The target is a LuxR-family transcriptional regulator from Pseudomonas.

Target sequence: MKANTQQIEDSQADTPIRLTPREQQVLLWCAYGKSSWEIGQILQCQESTVNFHVGNILRKFDVSTRVAAVIKAIRYGMLAEQ

Starting antibody Fv, with each chain numbered sequentially: VH: QVQLVQSGAEVKKPGSSVKVSCKASGGTLRLLLISWVRQAPGQGLEWMGWIFPLLDKTNYAQKFQGRVIITADESSNTAYMELNSLKSEDTAVYYCAKGEPTVNDNDGEIQSLILDIWGQGTMVTVSS VL: DIVLTQTPLSLPVSLGDQASISCRSSQSVVHSDGNTYLHWYLQKPGQSPKLLIYKISNRASGVPDRFSGSGSGTDFTLKISRVEAEDLGVYFCSQVLPGGRITFGAGTKLELK

Predicted starting complex, target first:
């Protein structure tokens, strides 16, 4: 696995954010700029299902936008290429 | 580990333009903030601007606004800095550097930036 | 506009000396999160700059204990407890403004007498 050096986290002082495997996939495609419809095509599920996962991601990161979640994920080293 | 490799040295005439490339490896450019910094011979460091493709956003130092264009080509994983209307004072080494951003939790704006990985530099000489 | 003033501009030393480099900011730059984004870079002869100290006092990975940063408000200091040959070069302080805009000091050249 080759990750970007976007991690700055050196400790586990922050509250853990735990994403399901599906949420991890959805978040990665959000980082690559895919719409919920496009993500649904890639992951073979409904757009509404993708939107449900996005909602959970936003809640878990305590942010209101996909971009904010992606930026937090980069900072915490949580974006891994599959 | 991200690495940044820049294009080779250039000699330019006043009034012309230069476009320096910065190819990233070991990481995906879309997820990288790439900053440009120059250093005239015997002088200090001068920030020019950055691009962050994830945000579709650029930011330019006021001194270079209108003369500098920073772009990213995700298909080649390469960032570019173009400086127009060159003058002899633009003779410098031009560096690209990967930024490590900190963002404001309230509005998502870039708040701080550490330049943690630097390219090797590209000498641009502007002479008549 | 923030101006960073470094003193001295040239610091001649003997190996083993203590060295102290000052960076003074024209305005206090403590952000609303309580952090001060003042960083130090070292540029060795013929090399690209490299991060040395971030957020006043935190050493970057691989930076020896003989380097320490301190300060608050507008006054910041980088100290080297015992200068070694590998420490020679130009030290730059840097401060970050809103929107990720970067300002550098003019640099302090650490060189042998």
């Amino acid at each position: 696995m080759k990750a970007n050096t976007q991690q700055i986290e050196d400790s586990q002082a922050d509250t853990p954010i735990r994403l399901t495997p599906r949420e991890q996939q959805v978040l990665l495609w959000c980082a690559y700029g895919k719409s919920s419809w496009e993500i649904g095509q890639i992951l073979q599920c409904q757009e509404s299902t993708v939107n449900f996962h996005v909602g959970n991601i936003l809640r878990k990161f305590d942010v209101s936008t996909r971009v904010a979640a992606v930026i937090k994920a980069i900072r915490y080293g949580m974006l891994a290429e599959q | 580990q991200v690495q940044l490799v820049q294009s080779g040295a250039e000699v330019k005439k006043p009034g012309s333009s230069v476009k320096v490339s910065c190819k990233a490896s070991g990481g995906t450019l879309r997820l990288l903030l790439i900053s440009w910094v120059r250093q005239a011979p015997g002088q200090g460091l001068e920030w020019m601007g950055w691009i962050f493709p994830l945000l579709d956003k650029t930011n330019y130092a006021q001194k270079f606004q209108g003369r500098v264009i920073i772009t990213a080509d995700e298909s080649s994983n390469t960032a570019y800095m173009e400086l127009n209307s060159l003058k002899s004072e633009d003779t410098a080494v031009y560096y690209c550097a990967k930024g490590e951003p900190t963002v404001n939790d309230n509005d998502g704006e870039i708040q701080s930036l550490i330049l943690d990985i630097w390219g090797q530099g590209t000498m641009v000489t502007v002479s008549s | 506009d923030i101006v960073l003033t470094q003193t001295p501009l040239s610091l001649p030393v003997s190996l083993g000396d203590q060295a102290s480099i000052s960076c003074r900011s024209s305005q206090s730059v403590v952000h609303s999160d309580g952090n001060t984004y003042l960083h130090w870079y070292l540029q060795k002869p013929g090399q690209s700059p490299k991060l040395l100290i971030y957020k006043i006092s935190n050493r970057a990975s691989g930076v020896p204990d003989r380097f320490s940063g301190s300060g608050s408000g507008t006054d910041f200091t980088l100290k080297i407890s015992r200068v070694e040959a590998e420490d020679l070069g130009v030290y730059f302080c840097s401060q970050v403004l809103p929107g990720g805009r970067i300002t550098f000091g003019a640099g302090t050249k650490l060189e042998l007498k």

Every structure and binding outcome here is computed, and none has been measured.

## Mutant 1

What does heavy-chain p.Leu32Lys/p.Leu54Ile do? Leu32 has no steady target contact, while Leu54 in CDR-H2 rests against target Ala31, Val70 and Ile71.

Result: Predicted binding is weaker, and the starting design remains the incumbent. The mutant cannot be placed reliably on the target, so contacts offer no explanation.

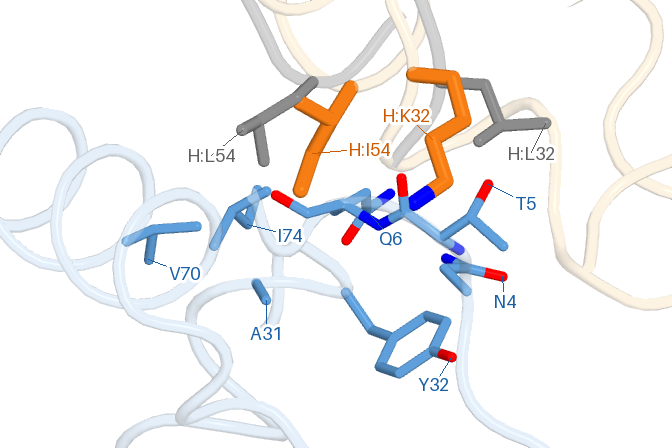
Heavy-chain p.Leu32Lys/p.Leu54Ile overlaid on the earlier pose, with old side chains gray, new ones orange and target residues, including Ala31 and Val70, blue. Only one of the repeated predictions is pictured each time, with dashes for its possible hydrogen bonds; a bond that most other predictions lack is treated as absent in the text.

## Mutant 2

How does heavy-chain p.Leu31Phe fare? Leu31 in CDR-H1 lies against target Ile74.

Result: The edit is predicted to improve binding and is kept. Phe31 retains target Ile74 and adds Ala31, Tyr32 and Leu79. The larger aromatic ring probably covers this hydrophobic patch more fully than leucine can.

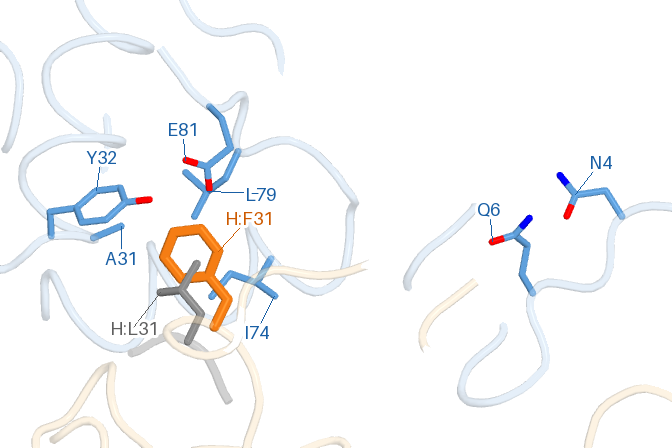
Heavy-chain p.Leu31Phe with target Ala31, Tyr32, Ile74 and Leu79.

## Mutant 3

What follows from heavy-chain p.Arg30Met/p.Thr102Arg? Arg30 in CDR-H1 hydrogen-bonds to the target's Ala31 backbone and leans on Tyr32. Thr102 in CDR-H3 grazes target Arg75.

Result: The mutant is far inferior by the score and is dropped. No dependable pose emerges. Losing the hydrogen bond or bringing a positive charge near target Arg75 might contribute.

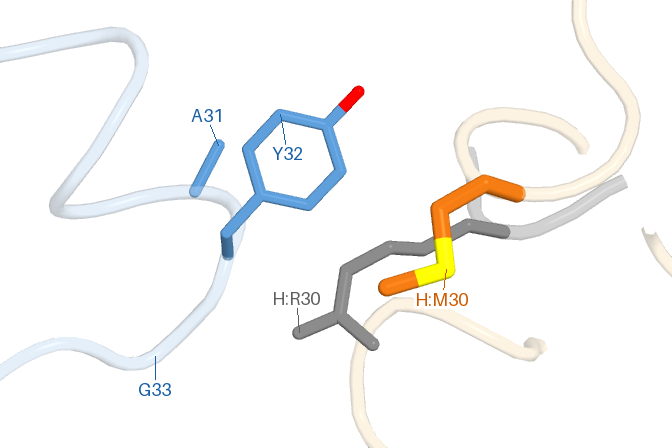
Heavy-chain p.Arg30Met with target Ala31, Tyr32 and Gly33.

## Mutant 4

What about heavy-chain p.Thr28Arg/p.Phe31Ile? Thr28 in CDR-H1 hydrogen-bonds to target Glu81, and Phe31 covers target Ala31, Tyr32, Ile74 and Leu79.

Result: Predicted binding is much weaker, so the incumbent stays. The pose shifts, Arg28 meets target Glu81 without a hydrogen bond, and Ile31 reaches only target Ile74 and Glu81. Reduced hydrophobic coverage and the lost bond are both plausible causes.

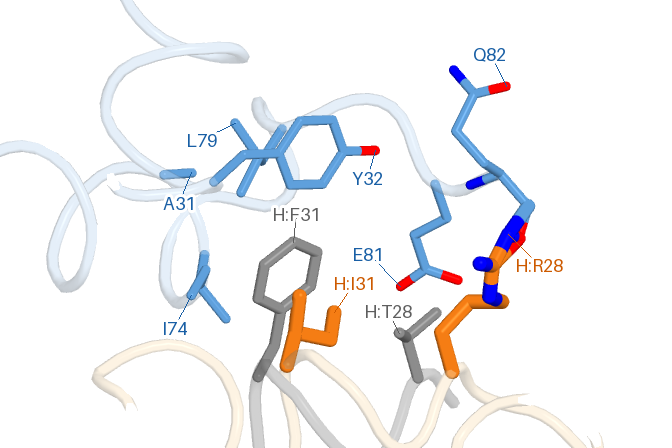
Heavy-chain p.Thr28Arg/p.Phe31Ile with target Tyr32, Ile74, Leu79 and Glu81.

## Mutant 5

How does heavy-chain p.Arg30Tyr/p.Asn106Ile compare? Arg30 bonds to the target's Ala31 backbone and touches Tyr32, while Asn106 in CDR-H3 hydrogen-bonds to target Ser64.

Result: The pair is predicted to be harmful and is discarded. Tyr30 preserves the arginine's contacts, but Ile106 only skims target Ser64 and Thr65, and heavy-chain Thr28 loses its bond to target Glu81. The missing hydrogen bonds may explain the decline.

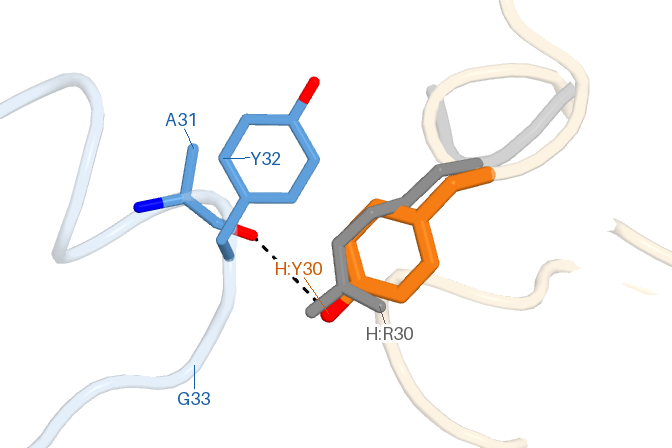
Heavy-chain p.Arg30Tyr with target Ala31, Tyr32 and Gly33.

## Mutant 6

What happens when heavy-chain p.Asn104Tyr joins light-chain p.Ser61Leu? Asn104 in CDR-H3 brushes target Ala68, and Ser61 in CDR-L2 just reaches target Gln7.

Result: Together they are predicted to impair binding severely, and the incumbent stands. The pose is too uncertain to assign the loss to either edit.

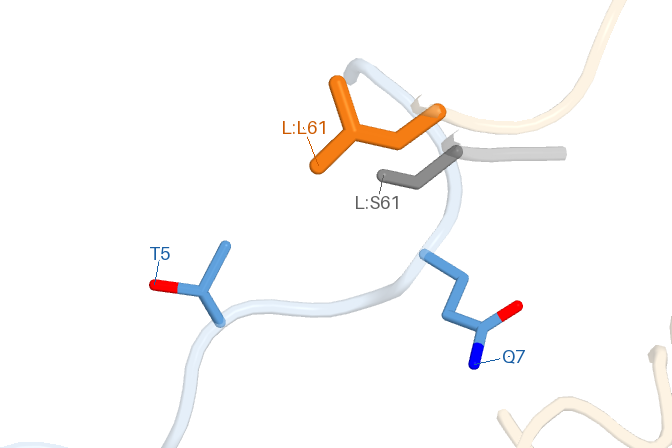
Light-chain p.Ser61Leu with target Thr5 and Gln7.

## Mutant 7

What is the effect of heavy-chain p.Glu100Ile/p.Thr102Ser? Both CDR-H3 residues lightly touch target Arg75, and Glu100 also grazes target Ile8.

Result: Superior by the score, this mutant becomes the incumbent. Ile100 settles against target Ile8 and Arg75, Ser102 against Arg75, and heavy-chain Phe31 reaches target Leu28. Isoleucine likely suits Ile8 and the nonpolar stem of Arg75. The added packing seems to outweigh lost polar links, from heavy-chain Thr28 to target Glu81 and from heavy-chain Asp105 to target Ser64 and Lys72.

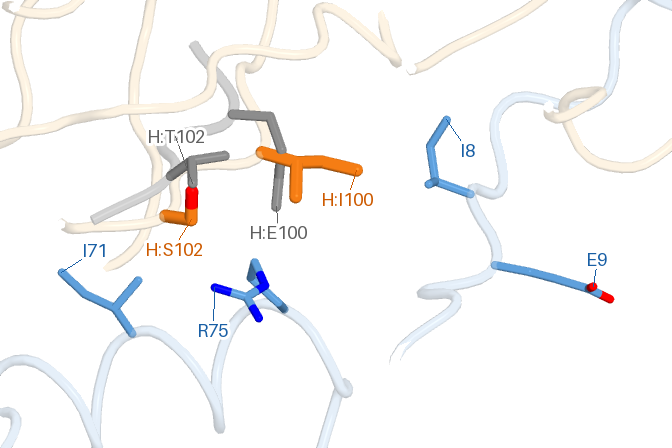
Heavy-chain p.Glu100Ile/p.Thr102Ser with target Ile8 and Arg75.

## Mutant 8

What comes of heavy-chain p.Thr28Ser/p.Pro101Leu? Thr28 now only brushes target Tyr32 and Glu81, and Pro101 in CDR-H3 skims target Ile71 and Arg75.

Result: Predicted binding is weaker, and neither edit is kept. Ser28 bonds through its backbone to target Glu81 and Leu101 presses on target Ile71, but heavy-chain Phe31 loses target Leu28. Proline may help hold the loop's shape, though its role is not isolated.

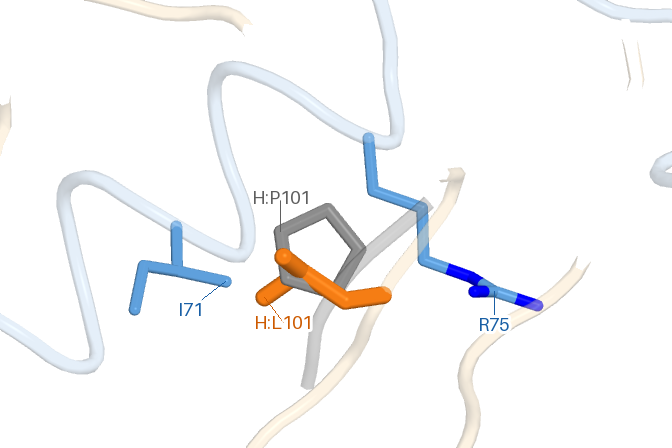
Heavy-chain p.Pro101Leu with target Ile71 and Arg75.

## Mutant 9

How does heavy-chain p.Thr28Ser/p.Asp116Ser perform? Thr28 has glancing contact with target Tyr32 and Glu81, as Asp116 in CDR-H3 does with target Ile8.

Result: It is inferior by the score, leaving the incumbent in place. Ser28 grazes only target Tyr32, and Ser116 has no steady partner. Such small contact changes do not clearly explain the outcome.

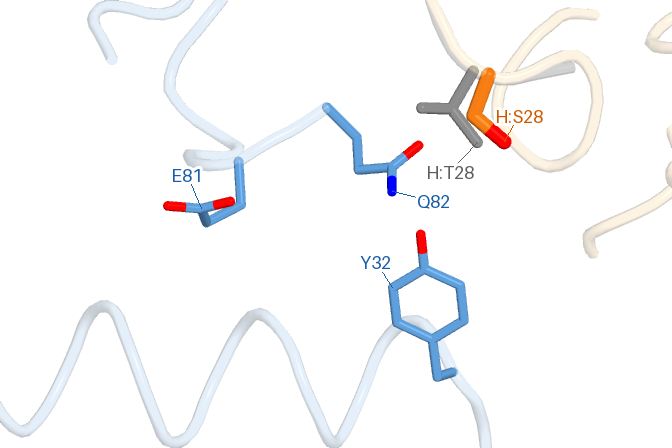
Heavy-chain p.Thr28Ser with target Tyr32, Glu81 and Gln82.

## Mutant 10

What if heavy-chain p.Gly108Leu accompanies light-chain p.Ser61Leu? Gly108 in CDR-H3 has no lasting target contact, and Ser61 brushes target Gln7.

Result: The combination is predicted to be helpful and is carried forward. In a shifted pose, Leu108 lies on target Val67 and Ala68, while Leu61 rests on target Gln7 and forms a backbone-to-backbone hydrogen bond with it. Heavy-chain Thr28 regains its bond to target Glu81. Burying more nonpolar surface probably helps, although mutant 6 shows that Leu61 does not guarantee a gain.

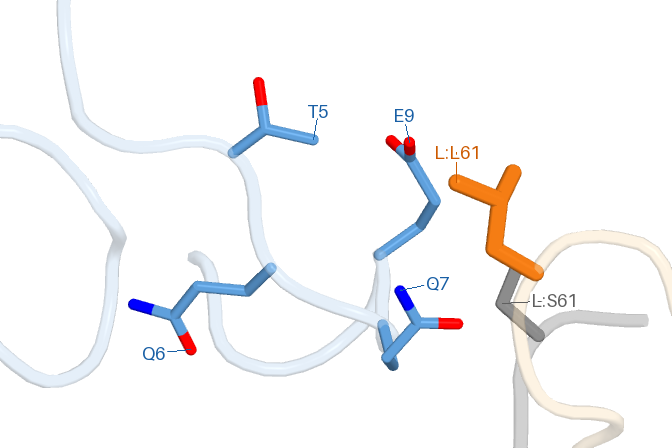
Light-chain p.Ser61Leu with target Thr5, Gln6, Gln7 and Glu9.

## Mutant 11

What does heavy-chain p.Phe31Gln/p.Ile100Ser change? Phe31 now contacts target Leu28, Ala31, Tyr32, Ile74, Leu79 and Glu81, and Ile100 contacts target Gln6, Ile8 and Arg75.

Result: Predicted binding is far weaker, and the incumbent holds. Gln31 keeps only target Ala31 and Ile74, and Ser100 scarcely reaches target Ile8. Heavy-chain Thr28 and Arg30 lose their hydrogen bonds. The polar replacements probably match these largely nonpolar surfaces poorly.

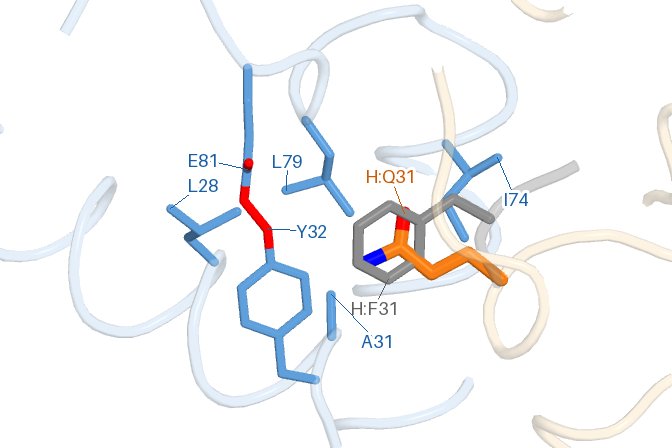
Heavy-chain p.Phe31Gln with target Leu28, Ala31, Tyr32, Ile74 and Leu79.

## Mutant 12

How do heavy-chain p.Phe31Ser and light-chain p.Leu61Ile fare together? Phe31 covers the patch around target Tyr32 and Ile74, and Leu61 touches and backbone-bonds to target Gln7.

Result: They are predicted to be very harmful and are dropped. Ile61 preserves the Gln7 contacts and adds target Ile8, whereas Ser31 only grazes target Ala31, Ile74 and Leu79. Heavy-chain Thr28 and Arg30 again lose their bonds. Removal of the ring is the likelier cause.

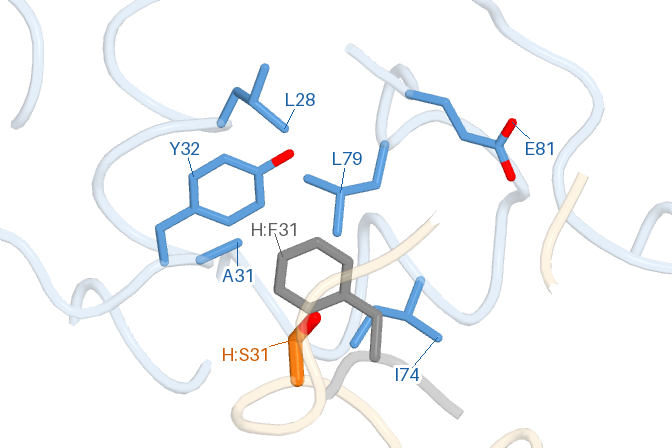
Heavy-chain p.Phe31Ser with target Ala31, Tyr32, Ile74 and Leu79.

## Mutant 13

What follows from heavy-chain p.Ser112Asn with light-chain p.Tyr54Met? Ser112 in CDR-H3 has no steady target partner. Framework residue Tyr54 touches the target's Ile8 and hydrogen-bonds to its Glu9 backbone.

Result: Predicted binding is stronger, making this the incumbent. Asn112 hydrogen-bonds to target Glu9, and Met54 lies along target Gln7, Ile8 and Glu9. Asparagine's longer reach and methionine's flexibility may suit this target loop, even though Gln7 loses its contact with heavy-chain Asp116 and its backbone-to-backbone bond with light-chain Leu61.

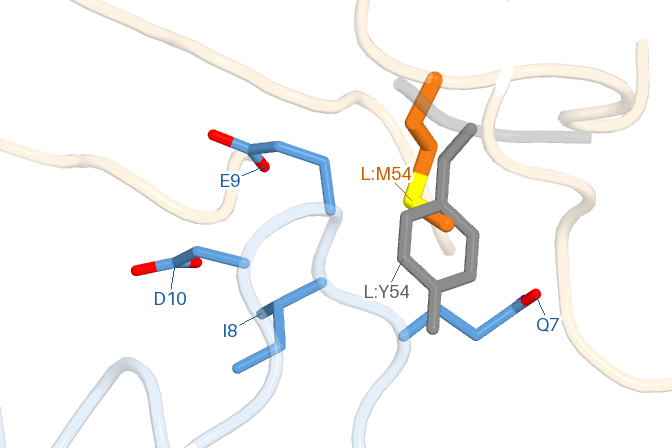
Light-chain p.Tyr54Met with target Gln7, Ile8 and Glu9.

## Mutant 14

What do the reversions heavy-chain p.Leu108Gly and light-chain p.Met54Tyr do? Leu108 sits on target Val67 and Ala68, and Met54 spans target Gln7 to Glu9.

Result: They are predicted to impair binding and are not adopted. Tyr54 recovers its bond to target Glu9 but misses Gln7. Gly108 makes no steady contact, and heavy-chain Leu54 loses target Ile71. The lost packing probably costs more than the bond returns.

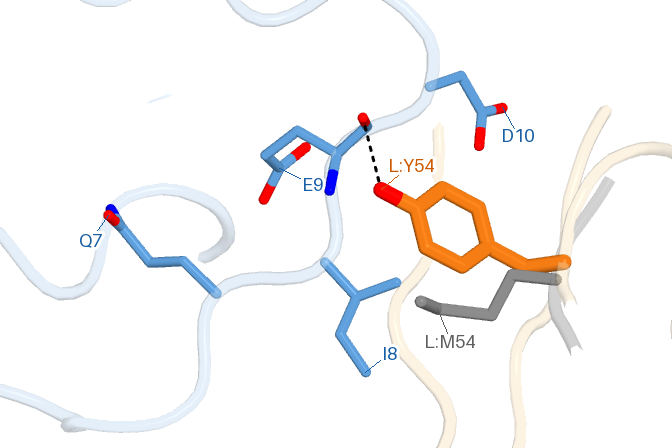
Light-chain p.Met54Tyr with target Gln7, Ile8 and Glu9.

## Mutant 15

What about heavy-chain p.Leu55Glu/p.Lys98Arg? Leu55 in CDR-H2 touches target Ile71, and Lys98 in CDR-H3 hydrogen-bonds to target Gln6.

Result: The mutant is inferior by the score, so the incumbent remains. Glu55 still meets target Ile71, while Arg98 only brushes target Gln6. A charge against a hydrophobic residue, the lost bond, or both may be responsible.

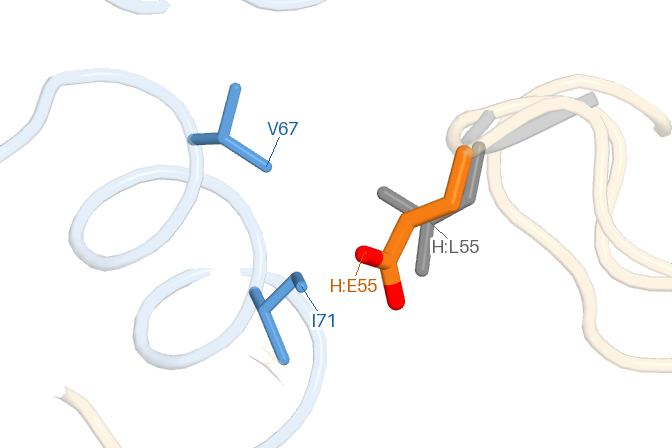
Heavy-chain p.Leu55Glu with target Val67 and Ile71.

## What the predictions favor

The best design is mutant 13, far superior to the start by the score and with a confidently predicted interface. It carries heavy-chain p.Leu31Phe/p.Glu100Ile/p.Thr102Ser/p.Gly108Leu/p.Ser112Asn and light-chain p.Tyr54Met/p.Ser61Leu.

Final sequence: VH: QVQLVQSGAEVKKPGSSVKVSCKASGGTLRFLLISWVRQAPGQGLEWMGWIFPLLDKTNYAQKFQGRVIITADESSNTAYMELNSLKSEDTAVYYCAKGIPSVNDNDLEIQNLILDIWGQGTMVTVSS VL: DIVLTQTPLSLPVSLGDQASISCRSSQSVVHSDGNTYLHWYLQKPGQSPKLLIMKISNRALGVPDRFSGSGSGTDFTLKISRVEAEDLGVYFCSQVLPGGRITFGAGTKLELK

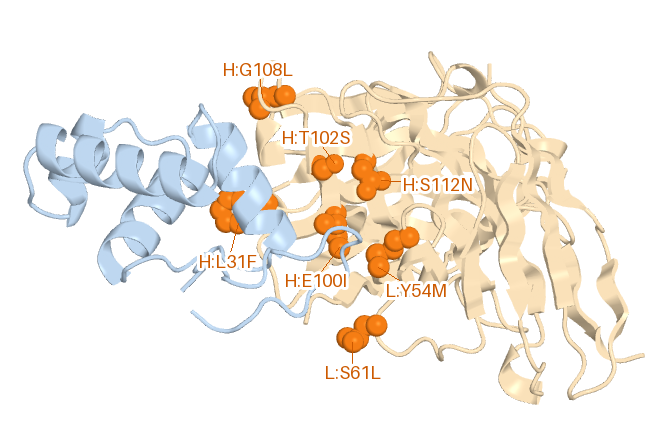
The final complex, with the target pale blue, the binder pale orange and side chains that differ from the start as orange spheres.

The predictions most clearly favor an aromatic ring at heavy-chain position 31, covering target Leu28, Ala31, Tyr32, Ile74 and Leu79. Only that edit is tested alone, so the other preferences rest on pairs.

Those pairs favor nonpolar heavy-chain side chains: Leu54 and Leu55 near target Ile71, Ile100 against target Ile8 and Arg75, and Leu108 on target Val67 and Ala68. Small heavy-chain Ser102 fits beside target Arg75. Along the target's Gln6 to Glu9 loop, they favor packing by light-chain Met54 and Leu61, with hydrogen bonds from heavy-chain Lys98 and Asn112.

They argue for keeping the hydrogen-bonding heavy-chain Thr28 and Arg30, and against smaller or polar residues at heavy-chain 31, polar ones at 100, or a negative charge at 55.